Redesigning a nanobody against an M67 family metallopeptidase

The target was an M67 family metallopeptidase from a Deltaproteobacteria bacterium: MALDGGAVEAVRLERGALDAILAHARATHPEECCGAVVAAAGRDVVHRFTNIQGRLHAADAQAYPRDARTAYTPEPKELLAVLRAAEQPGARLAVFYHSHPRGGAYFSGEDRARALFDDEPAYPDVTYVVVSDVRTPGEARAFRWDDSARDFVEVALEIVP

The starting binder was a 121-residue nanobody: EVQLVESGGGTVQPGGSLRLSCEVSGTKFIMITMGWDRQAPGKQRELVATITDDGDTYYADSVKGRFAISRDKDKNTVYLEMNNLKPEDTAVYYCDVFLLGRGGSFGKLSWGQGTQVTVSS

Backbone model:
Amino acid sequence: MALDGGAVEAVRLERGALDAILAHARATHPEECCGAVVAAAGRDVVHRFTNIQGRLHAADAQAYPRDARTAYTPEPKELLAVLRAAEQPGARLAVFYHSHPRGGAYFSGEDRARALFDDEPAYPDVTYVVVSDVRTPGEARAFRWDDSARDFVEVALEIVP
Amino acid sequence: EVQLVESGGGTVQPGGSLRLSCEVSGTKFIMITMGWDRQAPGKQRELVATITDDGDTYYADSVKGRFAISRDKDKNTVYLEMNNLKPEDTAVYYCDVFLLGRGGSFGKLSWGQGTQVTVSS
């Protein structure tokens, strides 16, 4: 997919952060993992979230028809702590990530639908990184909301030392 | 679009009590947590209290024992009972809600426009 040259830049991610994300995916297999990266003081800090989707599915399968093997929902207390930390001066919520334990690192129609509230992105400035650990080495791809396209578009993911 | 309407703010003397309410509409989303933040003049917004949909609560240390959060799921409303109010409790109080789309997701945090609480003689 071609990037809009005026709207979207490549997303930088430290090798150590990517390795931590892939390790999280492997540790959570066969369930999806989820988490965030906060950029602070020139460093990427990875925060793992507990995926509560299995609990939601068990409590109400009609409201949550997928379990944690095909969907994710971060534990709200953990997510809120990260959102507040990212509001501190010098910090930025850079990435939300999740894993696909049974497929490639694409941004599915389901991933898109879950990122929107009333057709608006919940986090328009955050990069979504999807990882897959089906193959070795693991695959990672990055996606961002593009307001002119009114859709998520793939962006270049630059891995830095 | 979700709407959050806060009410119950006002001016009280030290030692007084107030009860804040926040009604949330636009209800096709699941409200996983509801809560209150506050912002005093010249200070950063701080978390005051939260309540989860299964009843777990959290309170900032500065308000423990004086404030009580509760929710009425049938009315999509969260309450903050504030007792033994002190001048340092003076702030704009913001209702917040963490919304979850059906099928799961990273959710969405939304908040209202705030209600003023002033504690002065």
């Amino acid at each position: 997919m071609a990037l809009d040259g005026g709207a979207v830049e490549a997303v930088r991610l430290e090798r150590g952060a990517l390795d931590a994300i892939l390790a999280h995916a492997r540790a959570t297999h066969p369930e999806e993992c989820c988490g965030a990266v906060v950029a602070a003081a020139g460093r990427d800090v990875v925060h793992r979230f507990t995926n509560i989707q299995g609990r939601l599915h068990a409590a109400d399968a009609q409201a949550y028809p997928r379990d944690a093997r095909t969907a994710y929902t971060p534990e709200p207390k953990e997510l809120l702590a990260v959102l507040r930390a990212a509001e501190q001066p010098g910090a930025r919520l850079a990435v939300f990530y999740h894993s696909h334990p049974r497929g490639g690192a694409y941004f599915s129609g389901e991933d898109r639908a879950r990122a929107l509230f009333d057709d608006e992105p919940a986090y328009p400035d955050v990069t979504y990184v999807v990882v897959s650990d089906v193959r070795t080495p693991g695959e990672a791809r990055a996606f961002r909301w593009d307001d002119s396209a009114r859709d998520f578009v793939e962006v270049a993911l630059e891995i830095v030392p | 679009e979700v709407q959050l309407v806060e009410s119950g703010g006002g001016t009280v003397q030290p030692g007084g009590s107030l009860r804040l309410s926040c009604e949330v509409s636009g209800t096709k989303f699941i409200m996983i947590t509801m809560g209150w933040d506050r912002q005093a003049p010249g200070k950063q917004r701080e978390l005051v209290a939260t309540i989860t949909d299964d009843g777990d609560t959290y309170y900032a240390d500065s308000v423990k024992g004086r404030f009580a959060i509760s929710r009425d799921k049938d009315k999509n409303t969260v309450y903050l009972e504030m007792n033994n109010l002190k001048p340092e409790d003076t702030a704009v109080y913001y209702c917040d809600v963490f919304l979850l789309g059906r099928g799961g997701s990273f959710g969405k945090l939304s908040w209202g426009q705030g209600t003023q609480v002033t504690v002065s003689s």

The site included a target helix carrying Pro76, Lys77, Leu79, Leu80, Leu83 and Arg84, a stretch from Ala113 to Tyr123, and aromatic residues such as Tyr64, Phe96 and Tyr128. The nanobody met it mostly through CDR3, its third binding loop. Numbering runs sequentially along each chain, without an antibody scheme.

All structures and binding outcomes here were predicted from modeled complexes, and none was measured. Each mutant was compared with the parent sequence, meaning the best design up to that point.

The first mutant paired p.Phe29His in CDR1 with p.Phe106Leu in CDR3, and it left predicted binding about the same. His29 kept the contact with target Phe117 and added a hydrogen bond to Asp118. Binder Phe106 had filled a pocket that included target Phe49, Tyr72, Pro74, Phe96 and Tyr128. Leucine kept Pro74 and Phe96, reached Tyr123 and made a backbone hydrogen bond with Arg114. Gains and losses may have canceled, and the parent stayed.

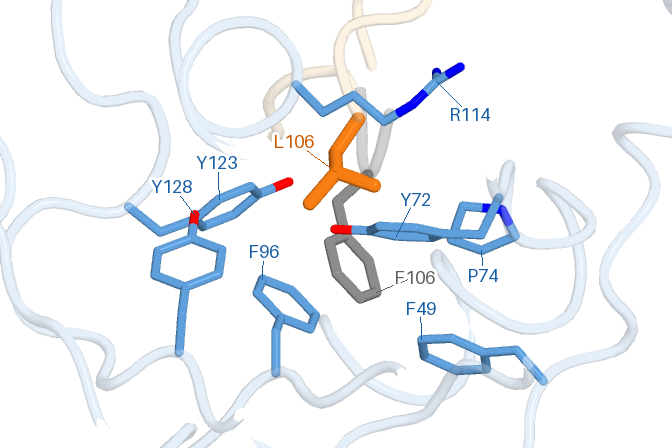
The p.Phe106Leu site near target Pro74, Phe96, Arg114 and Tyr123, with the old side chain gray, the new one orange and target residues blue. Here and below, any dashes link polar atoms that lie close in one sampled model; the description keeps to bonds found in a majority of the models.

Benchmarked against the parent, p.Gly101Ser in CDR3 ranked lower for predicted binding. Glycine had only grazed target Tyr64 and Phe117. Serine settled against Phe117, but binder Phe106 lost touch with target Cys34 and Phe49. The loop may have needed glycine's flexibility here.

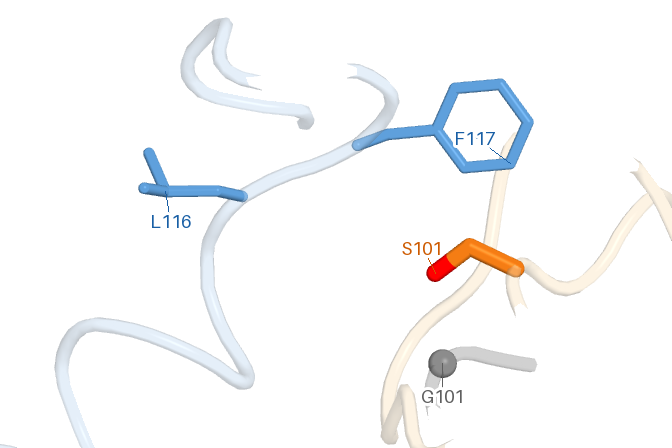
The p.Gly101Ser site beside target Leu116 and Phe117.

With p.Ser105Val in CDR3, predicted binding fell. Serine had rested on target Arg114 and shared a backbone hydrogen bond with Tyr72. Valine touched Thr73 and Arg114 but lost that bond, and binder Phe106 again lost part of its pocket. Valine branches close to the backbone, which may have suited this stretch poorly.

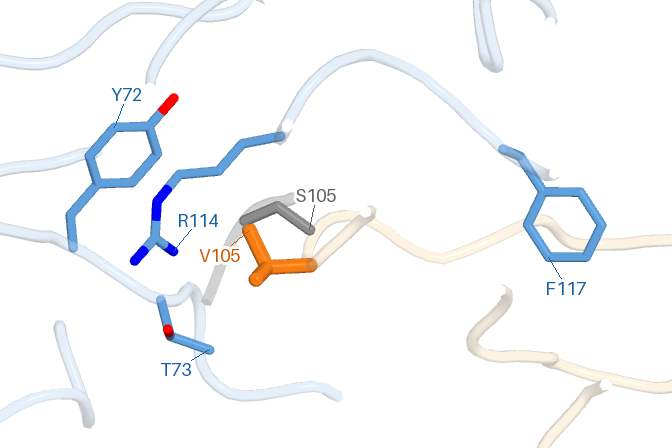
The p.Ser105Val site with target Tyr72, Thr73 and Arg114.

The effect of p.Gly103Pro with p.Lys108Ile, both in CDR3, was stronger predicted binding. Position 103 traded a backbone hydrogen bond to target Arg114 for proline packing on Tyr64. Ile108 lay against target Phe117 and Ala122, as lysine had. Proline may have steadied the loop, and isoleucine plausibly suited those nonpolar neighbors, though their contributions could not be separated. This mutant became the parent.

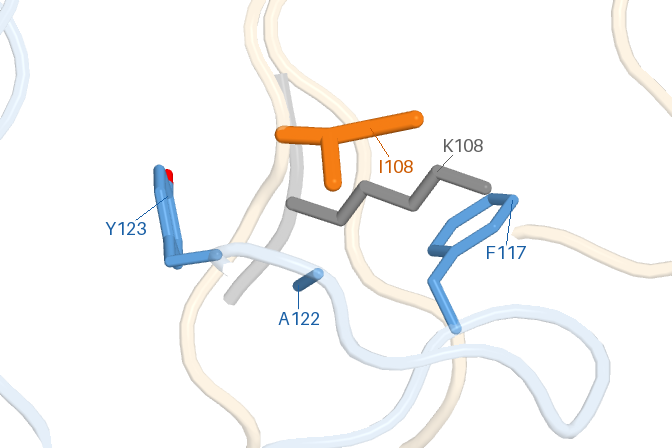
The p.Lys108Ile site with target Phe117, Ala122 and Tyr123.

Between the parent and a mutant carrying p.Thr52Gly, p.Asp56Arg, p.Gly104Tyr and p.Gly107Asp, the better predicted binder was the parent, by far. The mutant could not be placed reliably on the target. In the parent, the two CDR2 positions had no consistent contacts, while CDR3's Gly104 and Gly107 made backbone hydrogen bonds to target Arg114 and Tyr123. A bulky ring and a charge might have disrupted that close approach, but no single cause could be identified.

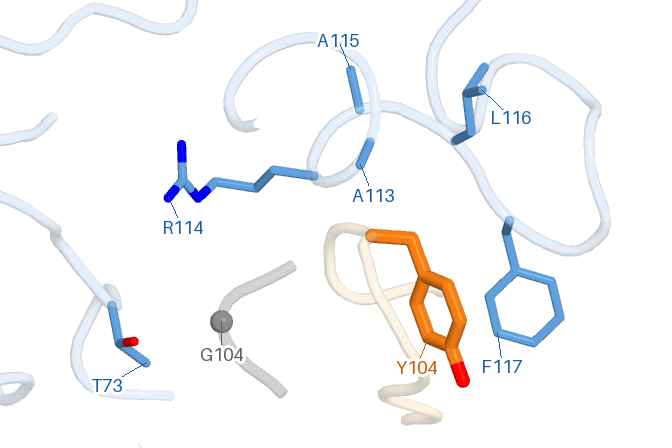
The p.Gly104Tyr site near target Thr73, Arg114 and Phe117, with the mutant laid onto the parent's pose.

The thing to know about p.Ser105Val, retried on the current parent, was that it weakened the predicted interaction. Both serine and valine rested on target Arg114, but binder Arg102 lost its contact with target Ala113. The parent no longer showed the Tyr72 bond, so an effect on loop shape explained both valine results better than the loss of that bond did.

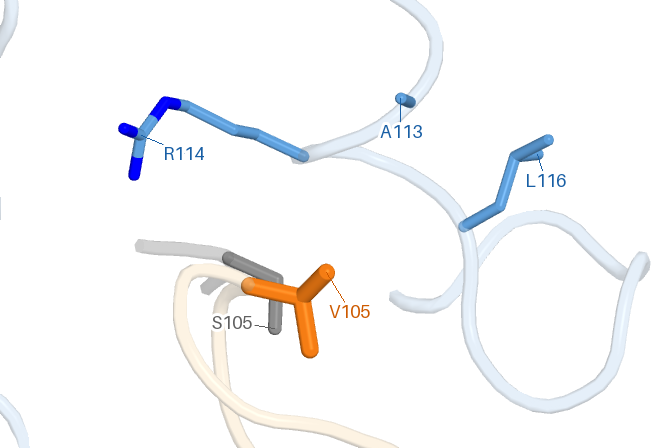
The p.Ser105Val site with target Ala113, Arg114 and Leu116.

Set against the parent, p.Leu100Met with p.Pro103Ser ranked lower for predicted binding. Methionine, like leucine, only skimmed the target. Ser103 gave up proline's packing on target Tyr64 and merely brushed Arg114, while binder Val2, Thr27 and Arg102 also lost contacts. Removing the proline ring was the more obvious suspect, though both mutations were in CDR3 and either could have mattered.

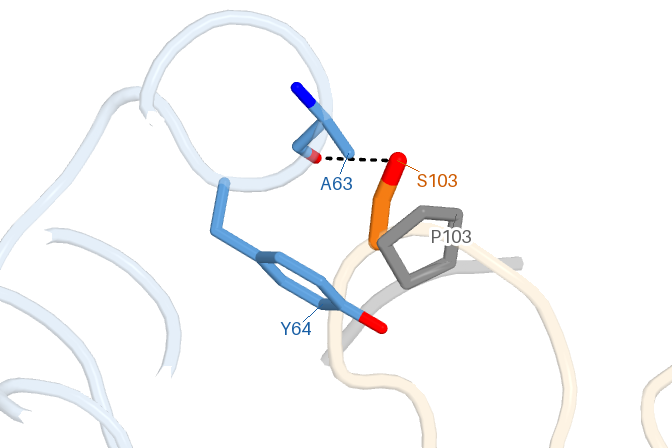
The p.Pro103Ser site beside target Ala63 and Tyr64.

With p.Thr27Asn in CDR1 and p.Gly104Val in CDR3, modeled binding dropped. Asn27 lost threonine's contact with target Asp118, although binder Lys28 gained a salt bridge there. Val104 touched target Leu56 and Tyr64 in place of glycine's backbone bond to Arg114, and binder Arg102 and Ser105 lost their hold on target Ala113 and Arg114. The loop seemed to have been drawn away from that stretch.

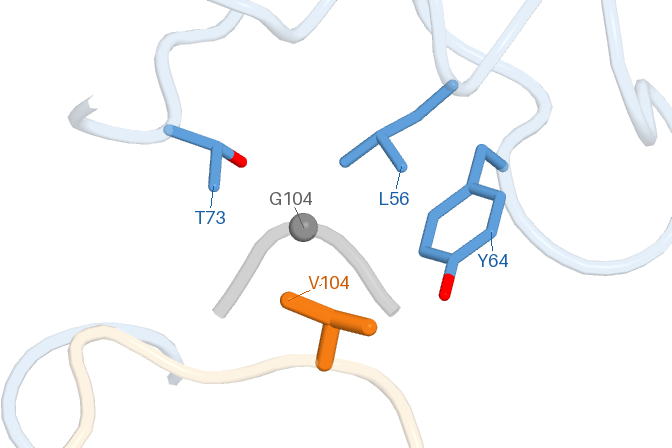
The p.Gly104Val site with target Leu56, Tyr64 and Thr73, with the parent laid onto the mutant's pose.

The effect of p.Pro103Tyr was weaker predicted binding. Tyrosine did not take over proline's packing on target Tyr64 and made only glancing contact with Arg114. Binder Arg102 again let go of target Ala113. This single mutation showed proline was preferred to the larger ring, perhaps because it constrained the backbone.

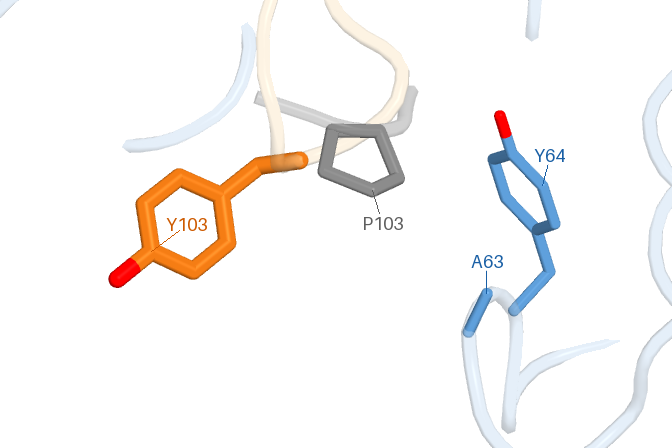
The p.Pro103Tyr site beside target Ala63 and Tyr64.

Of the parent and a mutant with p.Thr33Ile in CDR1 and p.Phe98Leu in CDR3, the better predicted binder was the mutant. Threonine had hardly reached target Leu80, whereas isoleucine packed against Pro76, Lys77 and Leu80. Position 98 moved from target Pro76, Leu79 and Leu83 to Leu79 and Leu80. The two aliphatic side chains probably fitted this greasy helix face well together, even though backbone bonds to target Arg114 were lost. Both were carried forward.

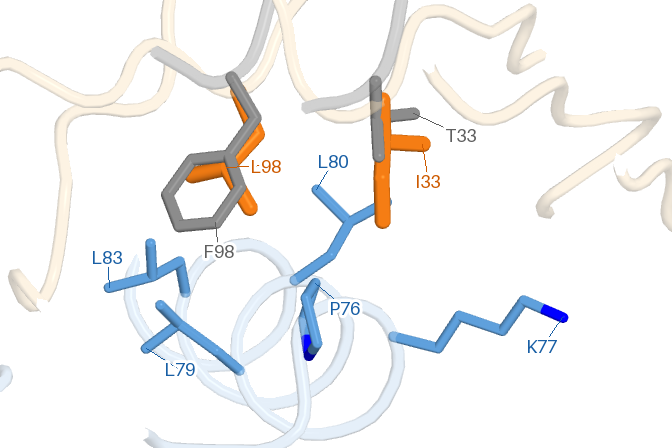
The p.Phe98Leu and p.Thr33Ile sites against target Pro76, Lys77, Leu79, Leu80 and Leu83.

What p.Leu98Tyr did was weaken the predicted interaction. Tyrosine kept leucine's contacts with target Leu79 and Leu80 and added Pro76, but binder Phe29 came away from target Phe117 and Asp118. A larger ring with a polar tip may have fitted less comfortably beside binder Ile33. Touching more of the helix was not enough.

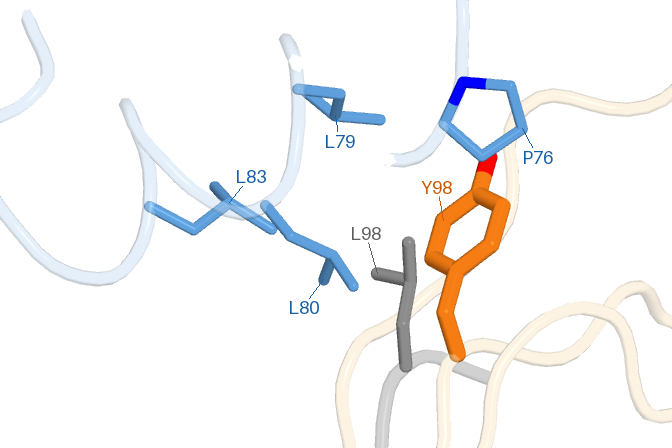
The p.Leu98Tyr site against target Pro76, Leu79 and Leu80.

Compared with the parent, p.Ser105Asp with p.Gly107Val ranked far lower for predicted binding. No trustworthy bound arrangement emerged, so the new contacts were unknown. The old residues had supplied packing on target Arg114 and a backbone bond to Tyr123. A charge and a branched side chain on either side of binder Phe106 might have kept it from seating.

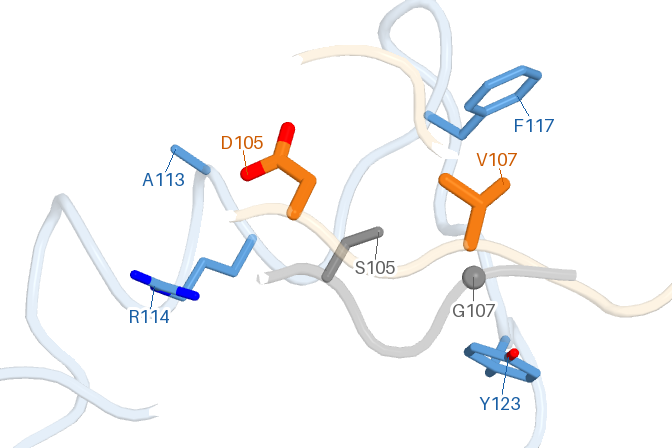
The p.Gly107Val and p.Ser105Asp sites near target Arg114, Phe117 and Tyr123.

With p.Phe106Leu alone, predicted binding rose. As in the first mutant, leucine kept target Pro74 and Phe96, gave up Phe49, Tyr72 and Tyr128, and gained Tyr123 and a backbone hydrogen bond with Arg114. The smaller side chain may have let the main chain settle against the target. The earlier tie could have reflected the accompanying His29 or the different parent. This mutant became the parent.

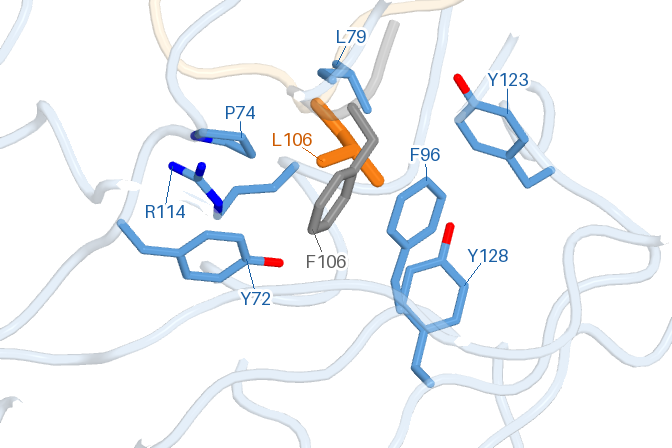
The p.Phe106Leu site with target Pro74, Phe96, Arg114 and Tyr123.

The effect of combining p.Ile32Val, p.Ile33Thr, p.Asp96Ser and p.Leu98Ile was weaker predicted binding. Val32 still touched target Pro76, but Thr33 kept only Leu80, and Ile98 shifted from Pro76 and Leu79 to Leu80. Binder Ser96, at the base of CDR3, could not replace aspartate's salt bridge with target Arg84. Thinner packing and the missing charge pair plausibly outweighed the contacts gained elsewhere.

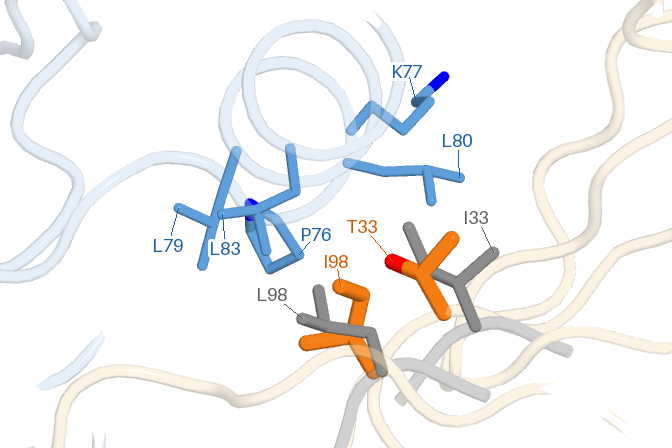
The p.Leu98Ile and p.Ile33Thr sites against target Pro76, Lys77, Leu79 and Leu80.

Between the parent and a mutant with p.Gly35Trp in CDR1 and p.Pro103Phe, the parent was the better predicted binder. Glycine had scarcely touched target Arg84, and tryptophan pressed on both Leu80 and Arg84. Phe103 left target Ala63 and Tyr64 for Ala113 and Arg114. The nanobody shifted on the target, and binder Asp96 lost its salt bridge to Arg84, suggesting that the added bulk displaced useful contacts.

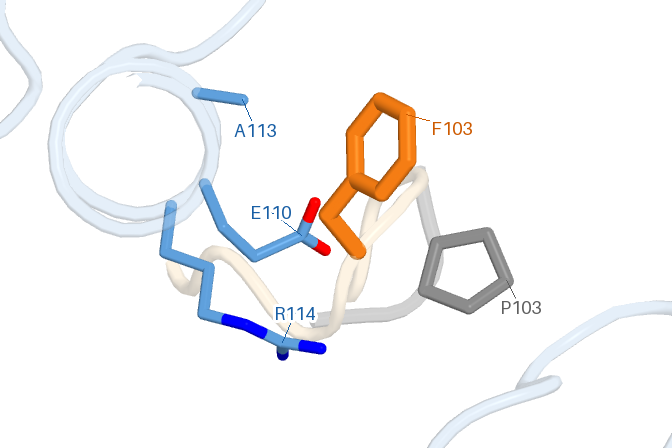
The p.Pro103Phe site near target Ala113 and Arg114, with the parent laid onto the mutant's pose.

The thing to know about p.Lys28Gly, p.Asp56Glu, p.Leu99Trp and p.Gly107Pro together was that they strengthened the predicted interaction. Gly28 in CDR1 grazed target Phe117, where lysine had no lasting contact. Glu56 in CDR2 kept the salt bridge that aspartate made with target Lys77 in this parent, and Trp99 in CDR3 offered Phe117 a broader surface than leucine had. Pro107 preserved the backbone bond to target Tyr123 and added packing on Leu79. Position 107 therefore did not require glycine, and proline may have held a shape that aspartate and valine did not favor. No mutation could be credited alone, and all four were kept.

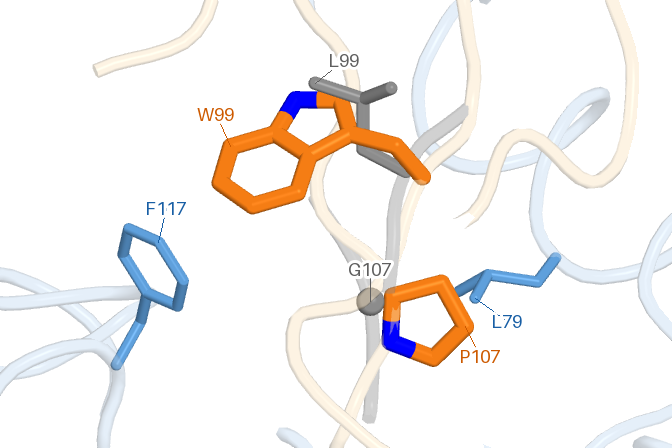
The p.Gly107Pro and p.Leu99Trp sites with target Leu79 and Phe117.

That mutant was the best design overall, with a confidently modeled interface and far better predicted binding than the starting nanobody: EVQLVESGGGTVQPGGSLRLSCEVSGTGFIMIIMGWDRQAPGKQRELVATITDDGETYYADSVKGRFAISRDKDKNTVYLEMNNLKPEDTAVYYCDVLWLGRPGSLPILSWGQGTQVTVSS

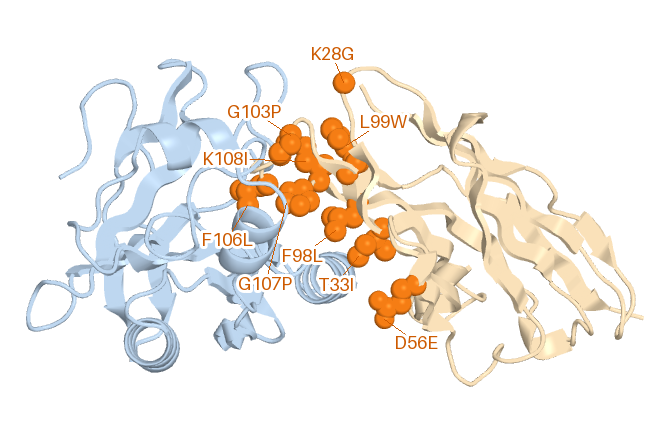
The whole final complex, with the target pale blue, the binder pale orange and side chains that differ from the start as orange spheres.

The predictions favored aliphatic side chains against the target's helix, with binder Ile32, Ile33, Leu98 and Leu109 covering Pro76, Leu80 and Leu83. Acidic residues complemented the helix's charges, with binder Glu56 facing target Lys77 and binder Asp37 and Asp96 facing target Arg84. Nonpolar Trp99 and Ile108 on the binder met target Phe117 and Ala122.

At the tip of CDR3, the predictions favored compact residues and backbone hydrogen bonds: Pro103 against target Ala63 and Tyr64, Gly104 and Leu106 bonded to target Arg114, and Pro107 bonded to target Tyr123. Leucine beat phenylalanine at binder position 106 when tested alone. Single mutations argued against Tyr98, Ser101, Tyr103 and Val105 in the binder. With less certainty, since they came in combinations, the predictions also disfavored bulk at binder positions 35 and 104, aspartate at 105, aspartate or valine at 107, and removing the charge at 96.